# Mutating a minibinder against a bacterial ferritin/DPS domain-containing protein

Target sequence: MEKMITQLNEFLSDLEMFNIKLQNYHWNVVGKGFFTTHEKLEEYYNEIREQIDEIAEHILILGYQPVGTMKEFIENSSIQEAGNEKIKTLNIVEELIHDLQILKQKSIQIKQEAENKCNYETSALMDDYLMNYSKKIWMLNETLK

Starting binder sequence: DLIEEFAEELREIRAKYGASNPQLEELLREALESVADGKSEAFKEAGRRLVRFAIRSEDEELASALIQAAMIAYRIHARLKRREQ

Folding the sequences together gives this model.
């Protein structure tokens, strides 16, 4: 249980960092495909914000305290911050694929630990996220073609 | 210790997959060498190379292991970068 809670808090931190990164890209995107990418980035960070709330509340439901400070988000996350600069659409797409692979891998790790502990509610939650990330990765890869 | 965890993960990948994949062997060797100085940017670069290889790999188990290693490298980078400031 302690390992799974640590993993959930790392995941919450990843989601927080990714949410801010998506917001930064939403402000800074330039180039071909701007309108579509600008809109998708907003759609993505709204979805990630929902996942943040779900994970934090899930940790509370399990009887534990979610992390909730900027220092903790930065220390626990494997997601790299964006720069404060304009960035072309295709470079954003590549960065999103990179980060979604990390989120997907974290979801897999948590699912494996949840199954080992017979915590099926956590495992089921991870299934929803895995499906979400896989679909995003597929769509983003099609954009690079 | 995250640095030892990173090195152990790379050694496990090498043991399981390295003999049959010279490009992977070279990647793992270079990643271990690049982080020897303990510089935060070296861990970030190693992480990005590991993920790049994973994305191009047809072996899902190998890809998963490489991304797990990259996640450790990125956490080391974040902790070291804060200390350098």

All structures here, and all judgments of whether a mutation strengthens, weakens or preserves binding, are computed rather than measured.

## Trial 1: Ser64 to histidine, Tyr74 to glutamine

With histidine in place of the binder's Ser64 and glutamine in place of Tyr74, predicted binding suffers badly. In the starting design, our template, Ser64 hydrogen-bonds to the target's Gln105, while Tyr74 lies against Ser78, Gln80, His98 and Ile102 and hydrogen-bonds to His98. The variant has no reliable placement. Losing the broad aromatic ring is a plausible cause, though histidine may contribute.

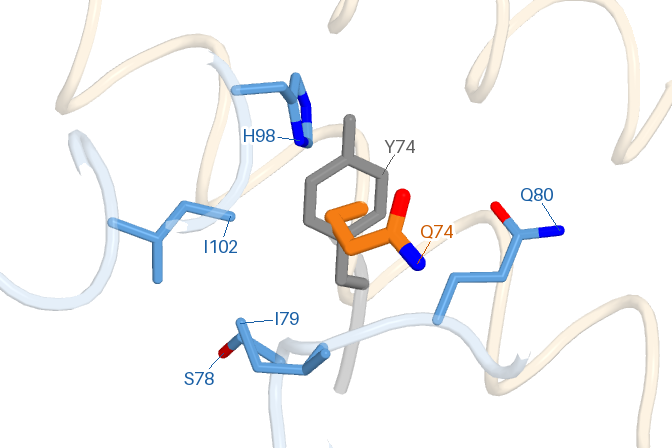
Glutamine (orange) in place of Tyr74 (gray), with target residues including Ser78, His98 and Ile102 in blue. These views use one predicted model apiece and draw its polar contacts as dashes; a bond that most other predictions lack is treated as absent in the text.

## Trial 2: Gln68 to leucine, Met71 to histidine

Putting leucine in place of the binder's Gln68 and histidine in place of Met71 greatly hurts predicted binding. On helix 4, Gln68 rests against the target's Gln105 and Gln109. Met71 fits among Ser78, Ile102, Gln105 and Lys106, making a backbone hydrogen bond with Ser78. No dependable complex emerges, perhaps because a rigid, polar ring cannot fill space as flexible methionine does.

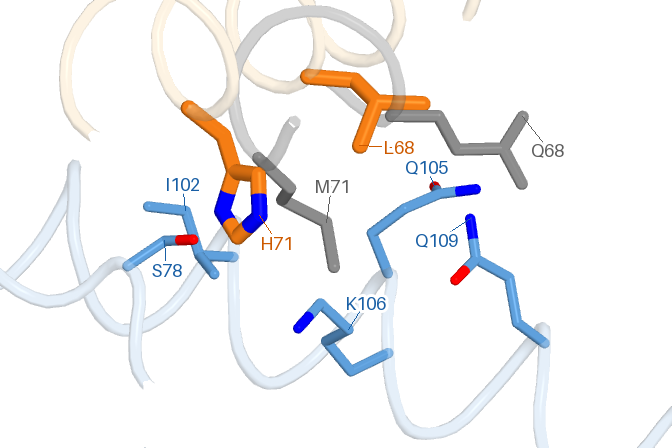
Leucine at 68 and histidine at 71, near the target's Ser78, Ile102, Gln105 and Gln109.

## Trial 3: Val51 to leucine, Ile67 to glutamate

With leucine in place of Val51 and glutamate in place of Ile67, the binder is expected to bind much worse. Val51, on helix 3, touches the target's His98, and Ile67 nestles against Gln101, Ile102 and Gln105. The variant's position is uncertain, but burying a charge beside hydrophobic Ile102 would probably be costly.

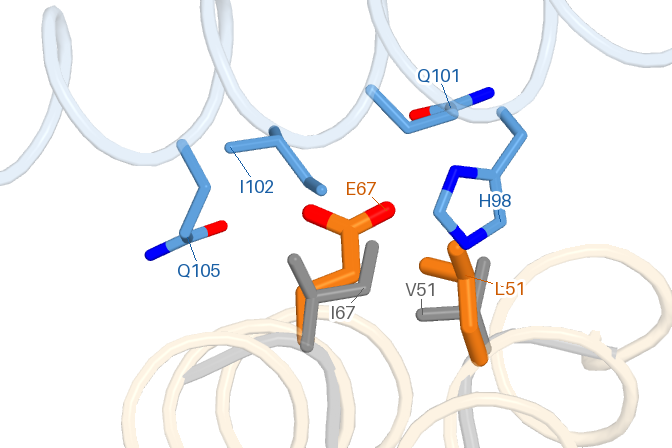
Leucine at 51 and glutamate at 67, overlaid on the template's pose near the target's His98 and Ile102.

## Trial 4: Lys44 to leucine, Val51 to leucine

For leucine in place of both Lys44 and Val51 of the binder, predicted binding suffers. Leu44 keeps lysine's contact with the target's Gln80. Leu51 reaches Ile102 as well as His98, and the binder's Ile55 now touches His98 too. However, Tyr74 loses both its packing and its hydrogen bond with that histidine, suggesting that extra bulk displaces a more useful interaction.

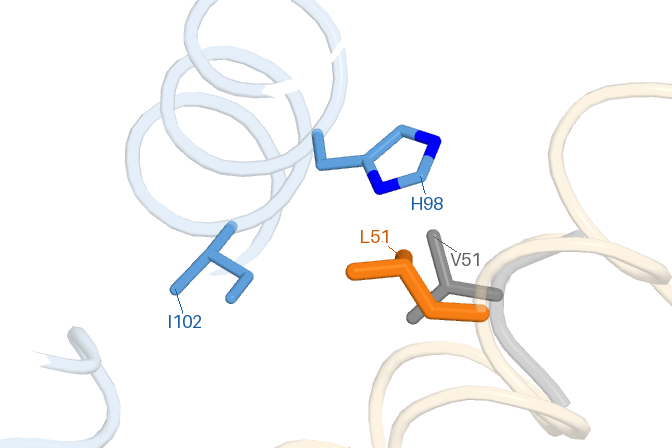
Leucine in place of Val51, beside the target's His98 and Ile102.

## Trial 5: Ser64 to glutamate, Ile67 to leucine

Introducing glutamate in place of the binder's Ser64 and leucine in place of Ile67 hurts computed binding. Glu64 touches the target's Gln105 without serine's hydrogen bond. Leu67 keeps Gln105 but loses Gln101 and Ile102, and the binder's Met71 leaves Lys106. Leucine is as hydrophobic as isoleucine but branches farther from the backbone, so shape may matter here.

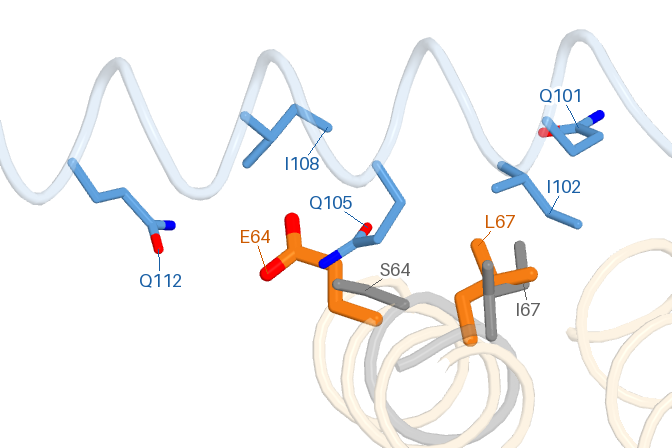
Glutamate at 64 and leucine at 67, with the target's Gln101, Ile102 and Gln105.

## Trial 6: Ile67 to aspartate, Gln68 to tyrosine

With aspartate in place of Ile67 and tyrosine in place of Gln68, the binder is predicted to bind far worse. No trustworthy arrangement replaces the old packing along the target's Gln101, Ile102, Gln105 and Gln109. As in trial 3, an acid takes over a hydrophobic site, though the bulky tyrosine could also interfere.

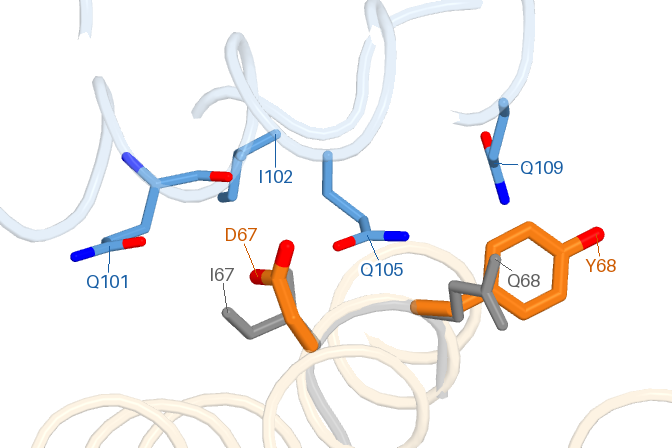
Aspartate at 67 and tyrosine at 68, overlaid on the template's pose near the target's Ile102, Gln105 and Gln109.

## Trial 7: Lys44 to arginine, Arg75 to asparagine

For arginine in place of the binder's Lys44 and asparagine in place of Arg75, modelled binding declines. Arg44 only grazes the target's Gln80. Arg75 had leaned on Ser78 and formed a salt bridge with Glu10. The short, neutral asparagine hydrogen-bonds to Ser78 but gives up the bridge, apparently a poor exchange.

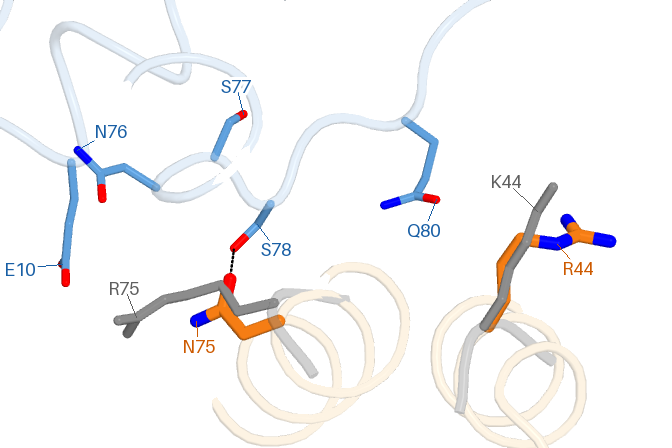
Arginine at 44 and asparagine at 75, with the target's Glu10, Ser78 and Gln80.

## Trial 8: Ile55 to valine, His77 to asparagine

The change to valine in place of the binder's Ile55 and asparagine in place of His77 is roughly neutral for predicted binding. Val55 still touches the target's Gln101, and Asn77 preserves the hydrogen bond to Gln80. Smaller side chains seem able to do both jobs, but without a gain the template stays.

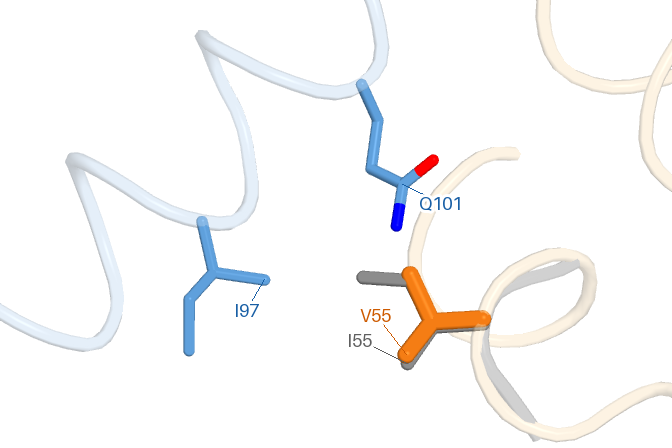
Valine in place of Ile55, beside the target's Ile97 and Gln101.

## Trial 9: Arg75 to leucine, Arg82 to lysine

With leucine in place of Arg75 and lysine in place of Arg82, the binder is expected to bind much worse. The template's arginines form salt bridges with the target's Glu10 and Glu75, respectively. The variant cannot be placed with confidence. Lysine retains a positive charge and leucine does not, making position 75 the likelier cause.

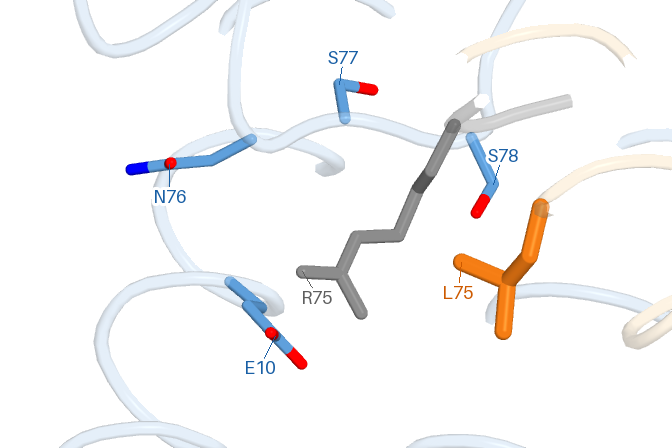
Leucine in place of Arg75, with the target's Glu10, Asn76 and Ser78.

## Trial 10: Ser64 to alanine, Arg75 to proline

For alanine in place of the binder's Ser64 and proline in place of Arg75, predicted binding falls steeply. Alanine lacks the hydroxyl that bonded to the target's Gln105. Proline loses the bridge to Glu10 and merely brushes the target from Glu75 to Ser78; it may also distort helix 4. The binder's Lys44 lets go of Gln80.

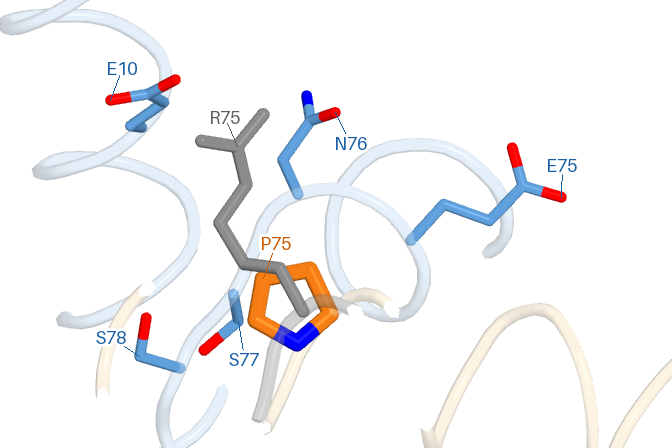
Proline in place of Arg75, with the target's Glu10 and residues Glu75 to Ser78.

## Trial 11: Arg75 to asparagine, Arg82 to glutamine

Using asparagine in place of the binder's Arg75 and glutamine in place of Arg82 severely hurts computed binding. Both salt bridges disappear. Asn75 only skims the target's Asn76, Ser77 and Ser78, as Gln82 does its Lys71, Ile74 and Glu75. The drop exceeds that of trial 7, suggesting that glutamine offers little to replace Arg82's interactions.

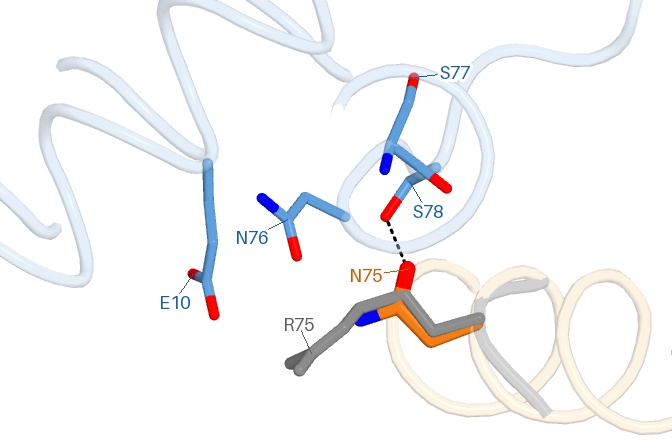
Asparagine in place of Arg75, with the target's Glu10, Asn76, Ser77 and Ser78.

## Trial 12: Ile67 to valine, Gln68 to serine

With valine in place of Ile67 and serine in place of Gln68, the binder is predicted to bind better. Valine branches next to the backbone, like isoleucine, and keeps the packing against the target's Gln101, Ile102 and Gln105. Ser68 hydrogen-bonds to Gln109, which glutamine only touched. That bond may explain the gain, though neither mutation is tested alone. This variant becomes the template.

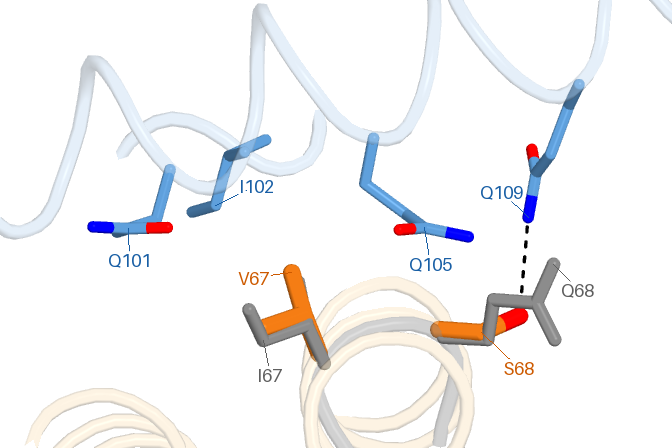
Valine at 67 and serine at 68, facing the target's Gln101, Ile102, Gln105 and Gln109.

## Trial 13: Lys44 to arginine, Ile55 to leucine

For arginine in place of the binder's Lys44 and leucine in place of Ile55, predicted binding is essentially unaffected. Arg44 maintains contact with the target's Gln80, and Leu55 meets Ile97 and Gln101 as isoleucine does in this template. The binder's Ser68 adds a hydrogen bond to Gln105 without evident benefit. Neither mutation is kept.

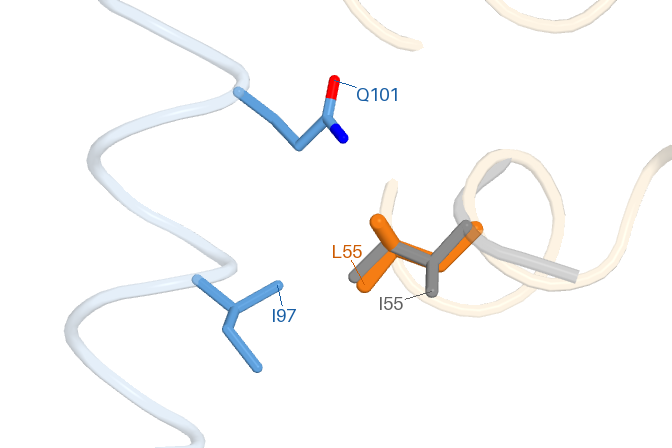
Leucine in place of Ile55, beside the target's Ile97 and Gln101.

## Trial 14: Ala78 to asparagine, Arg82 to leucine

Placing asparagine in place of the binder's Ala78 and leucine in place of Arg82 helps predicted binding. Alanine scarcely reached the target's Ile74, whereas Asn78 hydrogen-bonds to the loop backbone at Ser77 and Ile79. Arg82 paired with the target's Glu75 but also sat near its positively charged Lys71. Leucine removes both attraction and repulsion and settles against Ile74 and Glu75.

Elsewhere, the binder's Ser68 gains a hydrogen bond to Gln105, while Lys44 leaves Gln80 and Val67 leaves Gln101. Either mutation could drive the gain, and both enter the template.

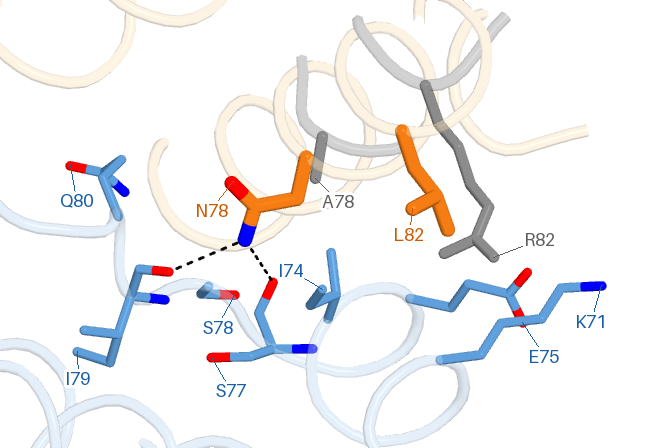
Asparagine at 78 and leucine at 82, with the target's Lys71, Ile74, Glu75, Ser77 and Ile79.

## Trial 15: Arg75 to glutamate, Leu82 to aspartate

With glutamate in place of Arg75 and aspartate in place of Leu82, the binder is expected to bind far worse. Neither acid holds a lasting contact, probably because the former partners include the target's acidic Glu10 and Glu75. The binder's Met71 loses its Ser78 hydrogen bond and Ile102 packing, and Tyr74 leaves Ser78. New contacts from Ile55 to Ile97 and Asn78 to Gln80 do not compensate.

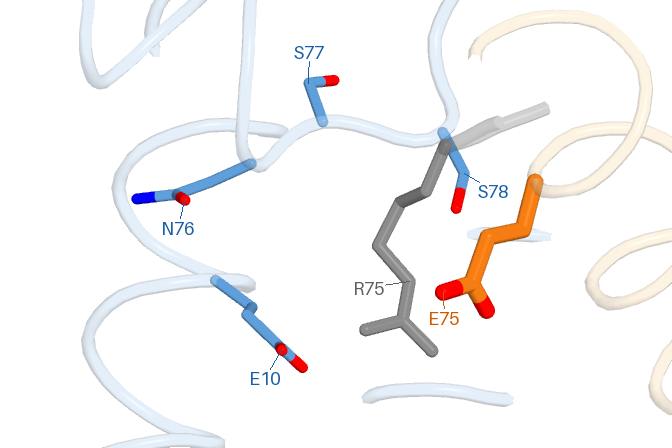
Glutamate in place of Arg75, with the target's Glu10, Asn76 and Ser78.

## Trial 16: Val51 to alanine, Tyr74 to threonine

For alanine in place of the binder's Val51 and threonine in place of Tyr74, modelled binding suffers. Alanine hardly reaches the target's His98. Threonine touches Ser78, Ile79 and Gln80 but loses His98 and Ile102, so both side chains seem too short. The binder's Arg75 shifts off Ser78 and lies near the like-charged Lys106. Lys44 regains Gln80 and Ser64 makes a backbone hydrogen bond with Gln105, but the template stays.

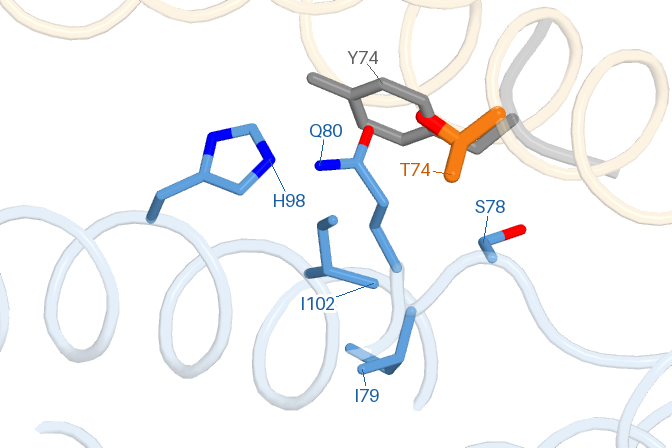
Threonine in place of Tyr74, with the target's Ser78, Ile79, Gln80, His98 and Ile102.

## What this target wants from a binder

The best design comes from trial 14. It carries Val67, Ser68, Asn78 and Leu82, and is predicted to bind far better than the start, with a confidently modelled interface.

Final binder sequence: DLIEEFAEELREIRAKYGASNPQLEELLREALESVADGKSEAFKEAGRRLVRFAIRSEDEELASALVSAAMIAYRIHNRLKLREQ

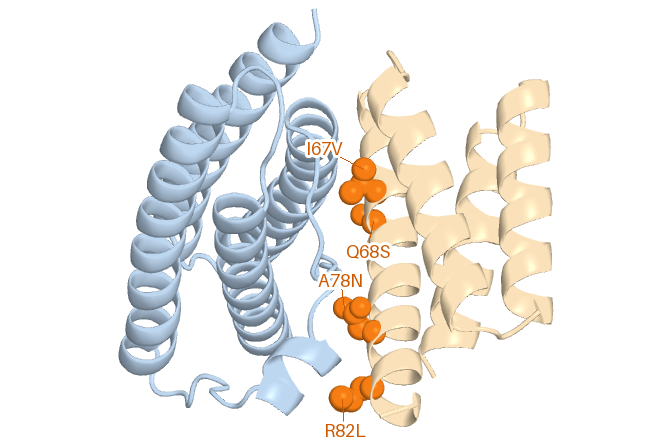
The final complex, with the target pale blue, the binder pale orange and side chains that differ from the start as orange spheres.

Because mutations come in pairs, preferences at single positions are inferences. The predictions favor a helix 4 core of beta-branched, hydrophobic Val67, flexible Met71 and aromatic Tyr74 around the target's Ile102, with the tyrosine hydrogen-bonding to His98. Beside this core, they favor small hydroxyl side chains at binder positions 64 and 68 for the target's Gln105 and Gln109.

Farther along, they favor the binder's Arg75 for bridging to Glu10, Asn78 for bonding to the loop backbone, and Leu82 for covering the target's Ile74. The binder's unmutated Arg48 and Arg79 engage the target's Glu95 and Glu75, respectively. Valine seems the best size tried at binder position 51, while 44, 55 and 77 tolerate conservative changes.

The predictions argue against acids at binder positions 67, 75 and 82, against shrinking Tyr74 or crowding it away from His98, and against giving up Arg75, whose every replacement comes with weaker computed binding.